# Antibody Fv variants against a polymer-forming cytoskeletal protein

An arginine stands out on the strands that form this site, with glutamates and small nonpolar residues nearby. The target is a polymer-forming cytoskeletal protein from unclassified Acidobacteriota, and the binder is an antibody Fv. All structures and binding effects here are model predictions, and experiments might show otherwise.

Target sequence: MLFRKRTQNPEGPPASVPLPDEDAVVLPPGSGRTVIGTHTRIRGTLTGEGSIVVRGAVEGGIAIGGGLTVTASGTVQAEVEAESVALAGEARGSLRATSRVILSPSGLFEGEMATPILEVHPGSVLKGRTRVAGVPAVRGRGLSH

Starting design: VH: QVQLQESGPGLVKPSETLSLTCTVSGFSIKSATLHWVRQAPGKGLEWLGVIMIGIGTDYNTPFTSRLTISVDTSKNQFSLKLSSVTAADTAVYYCARSRLQALDHWGQGTLVTVSS VL: EIVLTQSPDFQSVTPKEKVTITCRASQSISSSLHWYQQKPDQSPKLLIKHASTLESGIPSRFSGSGSGTDFTLTINSLEAEDAATYYCQQSSNFLATFGQGTKLEIK

Structure prediction before any mutation:
């Protein structure tokens, strides 16, 4: 299910379109996978129990029970809560994963992160504070950017 | 139908340990982010600490030596223990849940008085 | 440590007026700022999240704006039921800090 927020162009030229009264989209129930295509921009909060693949742009919030994948074309500027996160594109904001986060070589994250397990591949960029279970809080930067 | 409810003794003697339990329902505690916040009479809100289930706890700096937050997921409960209390610890104690870092659901609060 | 300073501490207001409350952070917190309303003898209630997003069920007369260090809560046409204490809260680095509160009373 795709969510239509109050503004339909949240990341393009700022449209004068006012936001709708509701800021949340409830994704289909169950463990299904929702894909936000490369030409889709969403401003709002996406909620649900399934997984999301972001090839386009999301601004606002993501609160899901499954995995978040941000492909190389994807951008996320949001507060994120998910079971797992795989980042090959760009994300900014905050990110809490209950299982793990993987930064692929093309991935960029800036902000605050909390996760039990963090896997950082060469080429990725990590800026800001990071908290990993069993390891003291870490403020890090990508090494090959 | 998200609900949080604090419980515990309303009176605690100085130097003893204040112990409170929050019972939650309407959401899975296993992956929750849960907070304790207090408010002294006539004063503002004071954040005490957080437990991010599966990741860890953080405590507000003044409380790091006295505060323990713990969870029993099988009972849908999380708890606060504050040791060595004084009259300055008299307050209404709230438990709360956060989603996307905002405290979107709060318990009713329970007054704890520290007095001889 | 991030400190949030609200202004004013107290304001006596007339129904139907526009009310503005500010919150200043001691360092940049991007948009990680949330607003709560607390009526006497009640728990706090989330009004605004992430600086400008209205929580479900909150009247549209409430709005929020700002980013970085300067944030504003606005009540565009005050109702008598809006008499309460208002708090801002930051959540940078998954911690929490509250402002000291702003009390609104009805004239």
């Amino acid at each position: 299910m795709l969510f239509r927020k109050r503004t339909q162009n949240p990341e393009g030229p700022p449209a004068s379109v006012p936001l709708p009264d509701e800021d949340a989209v409830v994704l289909p129930p169950g463990s299904g996978r929702t894909v936000i295509g490369t030409h889709t921009r969403i401003r709002g909060t996406l909620t649900g129990e399934g997984s999301i693949v972001v090839r386009g742009a999301v601004e606002g919030g993501i609160a899901i029970g499954g995995g978040l994948t941000v492909t190389a074309s994807g951008t996320v500027q949001a507060e994120v809560e998910a079971e797992s996160v795989a980042l090959a594109g760009e994300a900014r904001g905050s990110l809490r994963a209950t299982s793990r986060v993987i930064l692929s070589p093309s991935g960029l994250f800036e902000g605050e992160m909390a996760t039990p397990i963090l896997e950082v591949h060469p080429g990725s960029v990590l800026k800001g504070r990071t908290r990993v279970a069993g390891v003291p809080a870490v403020r890090g930067r990508g090494l090959s950017h | 139908q998200v609900q949080l409810q604090e419980s515990g003794p309303g009176l605690v003697k100085p130097s003893e340990t204040l112990s409170l339990t929050c019972t939650v329902s309407g959401f899975s505690i296993k992956s929750a982010t849960l907070h304790w916040v207090r408010q002294a009479p006539g004063k503002g809100l004071e954040w005490l600490g957080v437990i991010m289930i599966g990741i860890g706890t953080d405590y507000n700096t003044p409380f790091t030596s006295r505060l323990t937050i713990s969870v029993d997921t099988s009972k849908n409960q999380f708890s606060l223990k504050l040791s060595s209390v004084t009259a300055a610890d008299t307050a209404v104690y709230y438990c709360a849940r956060s989603r996307l870092q905002a405290l979107d659901h709060w318990g009713q609060g329970t007054l704890v008085t520290v007095s001889s | 440590e991030i400190v949030l300073t609200q202004s004013p501490d107290f304001q006596s207001v007339t129904p139907k007026e526009k009310v503005t409350i500010t919150c200043r952070a001691s360092q940049s917190i991007s948009s990680s700022l949330h607003w709560y309303q607390q009526k006497p003898d009640q728990s706090p209630k989330l009004l605004i999240k992430h600086a400008s997003t209205l929580e479900s069920g909150i009247p549209s007369r409430f709005s929020g704006s700002g980013s970085g260090t300067d944030f504003t809560l606005t009540i565009n046409s005050l109702e008598a039921e809006d008499a309460a204490t208002y708090y801002c809260q930051q959540s940078s680095n998954f911690l929490a800090t509250f402002g000291q509160g702003t009390k609104l009373e009805i004239k």

Binder residues are marked HC (heavy chain) or LC (light chain), and unmarked residues belong to the target. Numbering runs sequentially along each chain and follows no antibody scheme.

Round 1. The variant with HC isoleucine 53 to aspartate and LC asparagine 93 to histidine is predicted to lose affinity. In the starting design, the HC Ile53 backbone hydrogen-bonds to Arg96, and LC Asn93 rests against Glu112. The variant cannot be placed reliably on the target, so the cause is unclear. The start remains the running best.

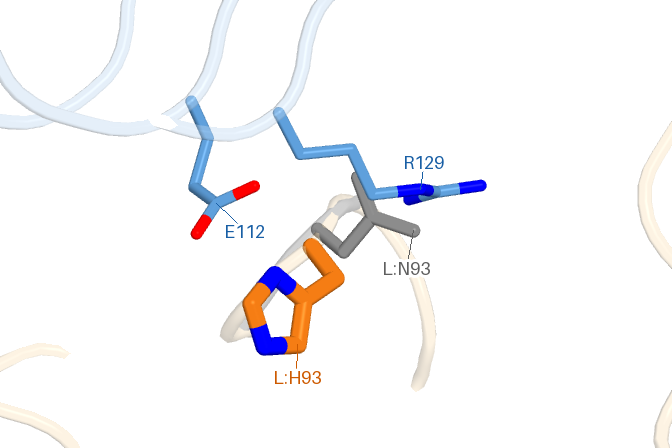
LC asparagine 93 to histidine near Glu112 and Arg129, with the old side chain gray, the new one orange and target residues blue. Only one of the repeated predictions is pictured each time, with dashes for its possible hydrogen bonds; the text follows the consensus of the predictions, so the two can differ.

Round 2. With HC serine 31 to threonine and HC arginine 99 to tyrosine, the modelled interface binds worse. HC Ser31 touches Thr98 and hydrogen-bonds to Arg96 through its backbone, while HC Arg99 forms a salt bridge with Glu81. Tyrosine cannot keep that charge pair, but without a dependable structure neither replacement can be blamed. Both are dropped.

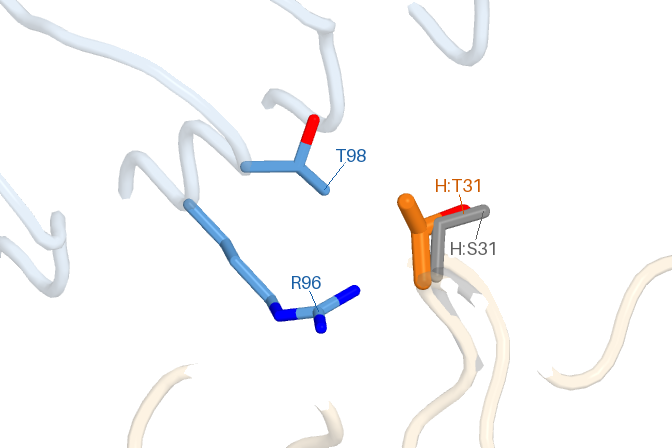
HC serine 31 to threonine beside Arg96 and Thr98, with the variant laid onto the earlier design's pose.

Round 3. I'd call HC serine 31 to tryptophan with LC phenylalanine 94 to lysine a heavy loser for predicted binding. LC Phe94 lies across Ser94, Glu112, Met113 and Ala114, a surface that may suit a flat ring better than a charged chain. Tryptophan could also crowd the spot by Arg96 and Thr98. The variant's placement is too uncertain to tell, and it is set aside.

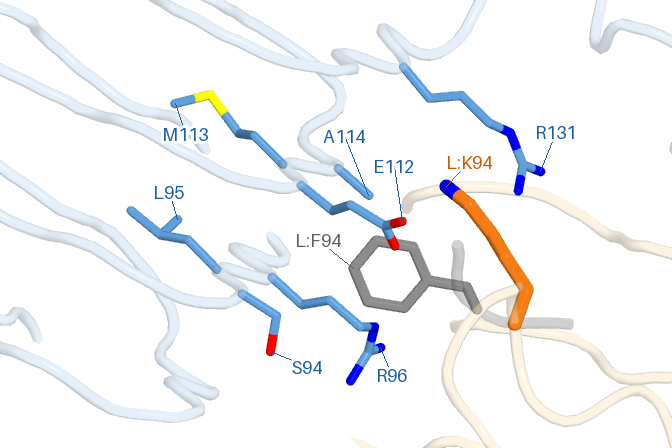
LC phenylalanine 94 to lysine among Ser94, Glu112, Met113 and Ala114.

Round 4. With LC serine 32 to lysine in place, the binder is predicted to outbind the running best by a wide margin. The serine hydrogen-bonds to Glu79, whereas the lysine forms salt bridges with Glu79 and Glu112 and lies against the latter. LC Asn93 also gains a backbone hydrogen bond to Glu112. A long, positive side chain seems well matched to this acidic patch, and LC Lys32 is carried forward.

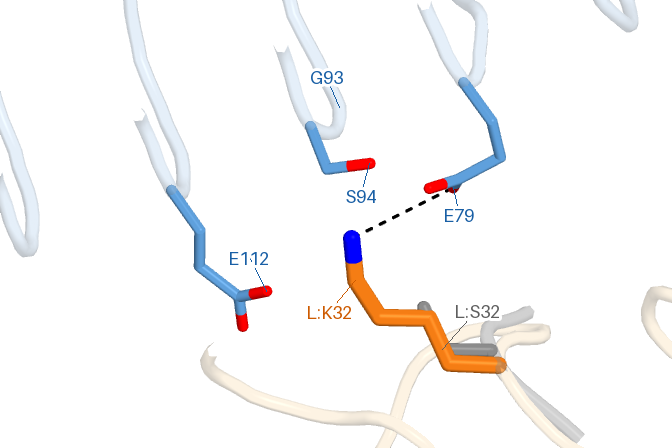
LC serine 32 to lysine with Glu79, Ser94 and Glu112.

Round 5. The variant with HC serine 31 to arginine and HC isoleucine 55 to methionine gains predicted affinity. HC Arg31 trades the serine's contacts with Arg96 and Thr98 for a salt bridge to Glu49. HC Met55 keeps the isoleucine's packing against Ala114, Thr115 and Pro116, and its longer, flexible chain also reaches Arg131, Val132 and Ala133. The binder shifts, and LC Phe94 meets Arg96. Either replacement could account for the gain, and both are kept.

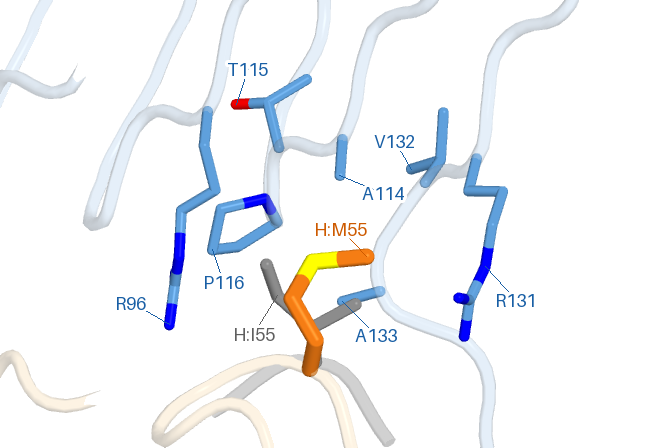
HC isoleucine 55 to methionine beside Ala114, Thr115, Pro116, Arg131, Val132 and Ala133.

Round 6. For the HC tyrosine 59 to methionine variant, the modelled interface binds about the same. The tyrosine only grazes Arg139, and the methionine finds no lasting contact as the binder shifts. The position is probably too peripheral to matter much, and HC Tyr59 stays.

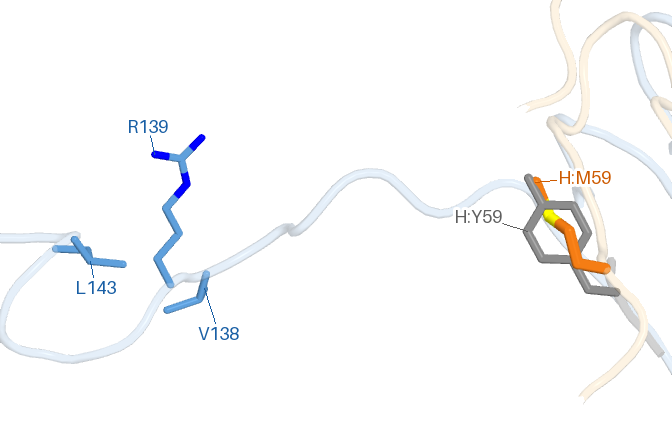
HC tyrosine 59 to methionine near Val138, Arg139 and Leu143.

Round 7. I'd call LC lysine 32 to leucine with LC serine 92 to methionine a major loser for computed binding. In the running best, LC Lys32 pairs with Glu79 and Glu112, and LC Ser92 hydrogen-bonds to Glu112. No trustworthy complex emerges for the variant, but nonpolar side chains would presumably leave these carboxylates short of partners. Neither replacement is kept.

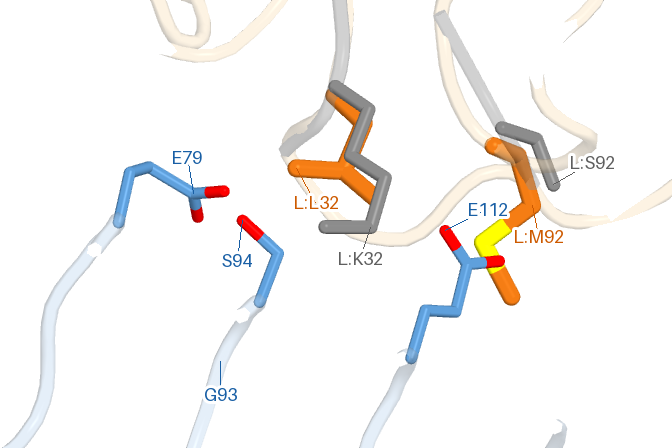
LC lysine 32 to leucine and LC serine 92 to methionine near Glu79 and Glu112, with the variant laid onto the earlier design's pose.

Round 8. With HC isoleucine 53 to threonine and LC phenylalanine 94 to aspartate, the binder is expected to fall far short of the running best. The HC Ile53 backbone bonds to Arg96, and LC Phe94 covers Arg96, Glu112, Met113 and Ala114. Aspartate removes the ring and may repel Glu112, though the variant's geometry is unresolved and the threonine may share the blame. Both are discarded.

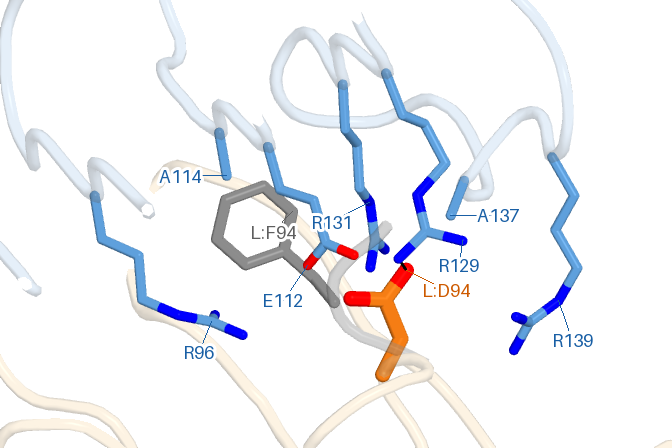
LC phenylalanine 94 to aspartate with Arg96, Glu112, Ala114 and Arg131.

Round 9. The HC methionine 52 to glutamine variant suffers a large loss of predicted affinity. Methionine lies against Arg96, and glutamine keeps that contact while adding a hydrogen bond. However, the binder moves, HC Ile53 loses its backbone bond to Arg96, and HC Met55 leaves Arg131 and Val132. The new bond seems a poor trade for these neighbouring contacts, so HC Met52 stays.

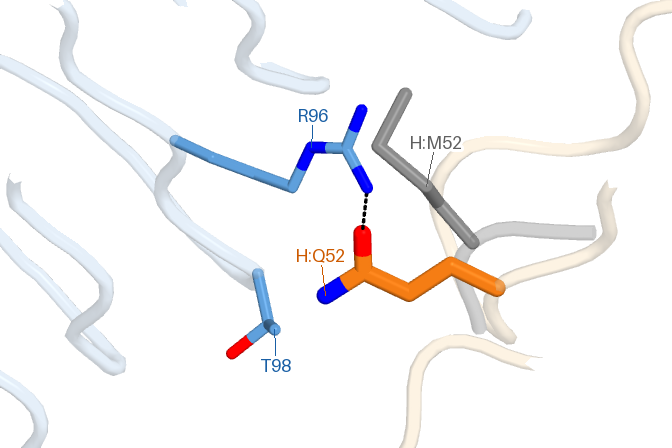
HC methionine 52 to glutamine beside Arg96 and Thr98, with the old binder laid onto the new pose.

Round 10. For the LC asparagine 93 to methionine variant, the computed interface binds worse. The asparagine touches Arg129 and makes a backbone hydrogen bond to Glu112. Methionine keeps the bond and spreads over Ser94 through Arg96 and Glu112 through Ala114. The binder resettles and gains some contacts elsewhere, but HC Arg31 loses its bridge to Glu49, HC Met55 leaves Val132, and LC Lys32 no longer lies against Glu112. These losses may outweigh the added packing, and LC Asn93 is retained.

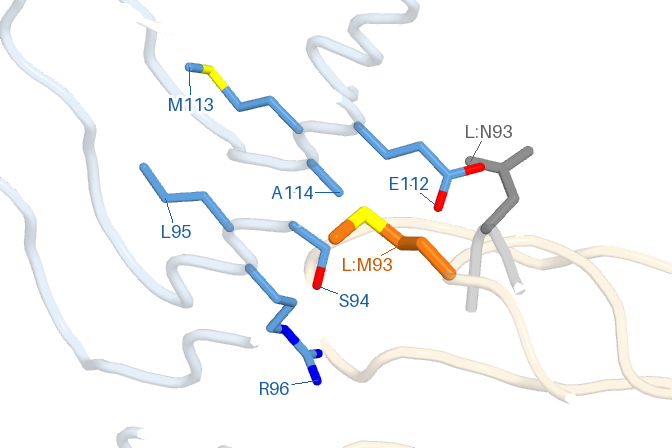
LC asparagine 93 to methionine among Ser94, Arg96, Glu112 and Ala114, with the old binder laid onto the new pose.

Round 11. I'd call LC serine 92 to glycine with LC asparagine 93 to threonine a loser for predicted binding, and by a long way. Both original residues hydrogen-bond to Glu112, and LC Asn93 also touches Arg129. Glycine removes a hydroxyl and may loosen the loop, while branched threonine may alter its shape. No reliable structure is available to test either idea, and the pair is dropped.

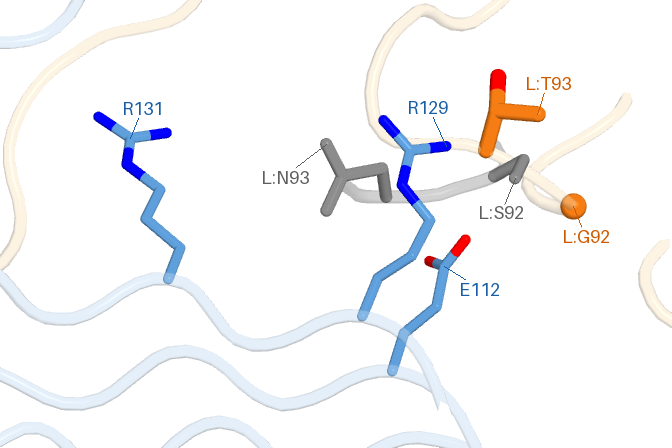
LC serine 92 to glycine and LC asparagine 93 to threonine near Glu112, Arg129 and Arg131.

Round 12. With HC arginine 31 to histidine and HC arginine 99 to tyrosine, the binder is predicted to roughly match the running best. Salt bridges to Glu49 and Glu81 give way to HC His31 resting on Thr98 and HC Tyr99 on Ala63. In the shifted complex, LC Ser92 gains a hydrogen bond to Arg129. Either the bridges contribute little or the new contacts compensate. The running best is unchanged.

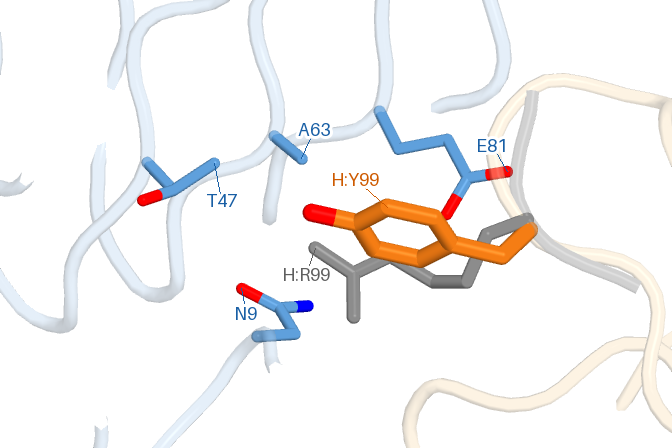
HC arginine 99 to tyrosine near Thr47, Ala63 and Glu81, with the old binder laid onto the new pose.

Round 13. The HC arginine 31 to glutamine variant about keeps its predicted affinity. A hydrogen bond to the Gly65 backbone replaces the bridge to Glu49, and a shift brings HC Tyr59 against Gly140. Positive charge therefore looks optional here, although HC Arg31 stays.

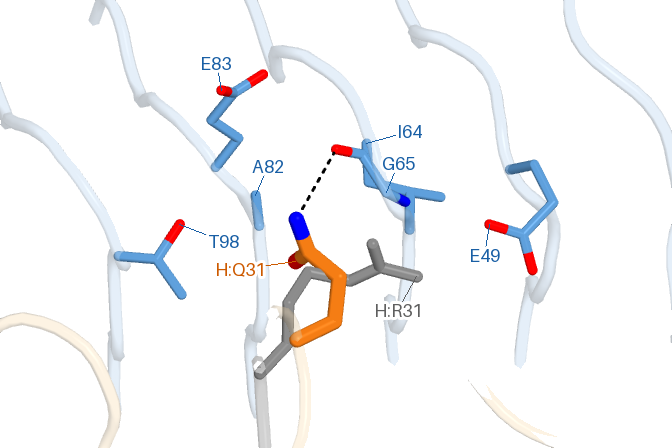
HC arginine 31 to glutamine with Glu49, Gly65 and Thr98.

Round 14. With HC methionine 55 to isoleucine and HC aspartate 58 to asparagine, the modelled interface binds worse. Isoleucine touches Arg96 but gives up Arg131, Val132 and Ala133, and the HC Asp58 salt bridge to Arg131 becomes a hydrogen bond. The binder shifts and gains hydrogen bonds elsewhere, while HC Ile53 and LC Phe94 lose their contacts with Arg96. A looser hold around Arg131 is a plausible cause, through either replacement. Neither is kept.

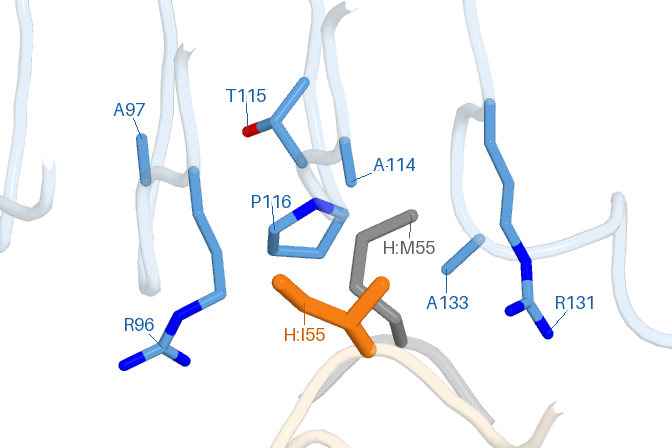
HC methionine 55 to isoleucine beside Arg96, Ala114, Pro116 and Arg131.

Round 15. I'd call HC threonine 33 to aspartate a winner for predicted binding. In the running best the threonine only brushes Arg96, whereas aspartate forms a salt bridge with it. The short acidic side chain probably supplies a countercharge without disturbing its neighbours, and it is carried forward.

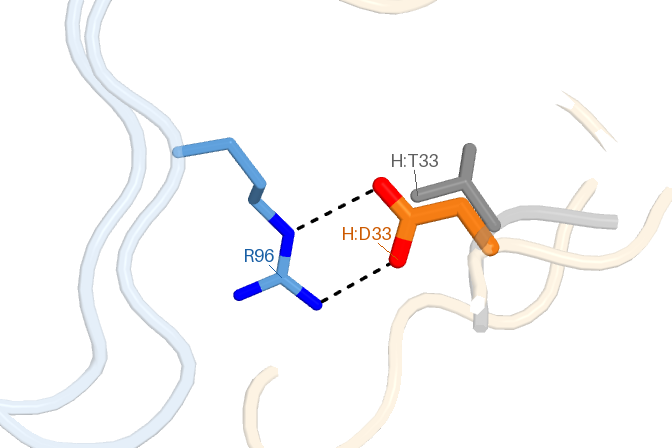
HC threonine 33 to aspartate beside Arg96.

The best design overall comes from round 15 and is predicted to bind far better than the start. It carries HC Arg31, HC Asp33, HC Met55 and LC Lys32.

Final design: VH: QVQLQESGPGLVKPSETLSLTCTVSGFSIKRADLHWVRQAPGKGLEWLGVIMIGMGTDYNTPFTSRLTISVDTSKNQFSLKLSSVTAADTAVYYCARSRLQALDHWGQGTLVTVSS VL: EIVLTQSPDFQSVTPKEKVTITCRASQSISSKLHWYQQKPDQSPKLLIKHASTLESGIPSRFSGSGSGTDFTLTINSLEAEDAATYYCQQSSNFLATFGQGTKLEIK

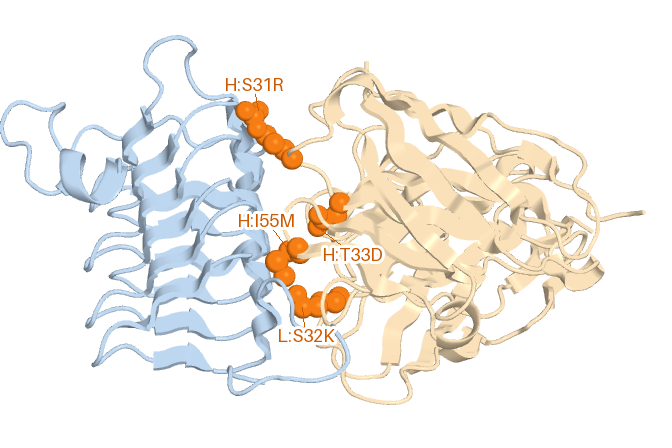
The whole final complex, with the target pale blue, the binder pale orange and side chains that differ from the start as orange spheres.

The predictions favor a binder that answers this target's charges at particular spots. The clearest cases, each tested alone, are a long positive side chain at LC 32 for Glu79 and Glu112, and a short acid at HC 33 for Arg96. Arg96 also appears to want nonpolar packing from HC Met52 and a backbone hydrogen bond from HC Ile53.

Paired replacements give more tentative support to an aromatic ring at LC 94, a small hydrogen-bonding residue at LC 92, and a flexible nonpolar chain at HC 55 with an acid at HC 58 around Arg131. HC 31 and HC 59 look more tolerant. The predictions argue against charge at LC 94, nonpolar replacements facing Glu79 and Glu112, and side chains such as HC Gln52 or LC Met93 that add local contacts while displacing others.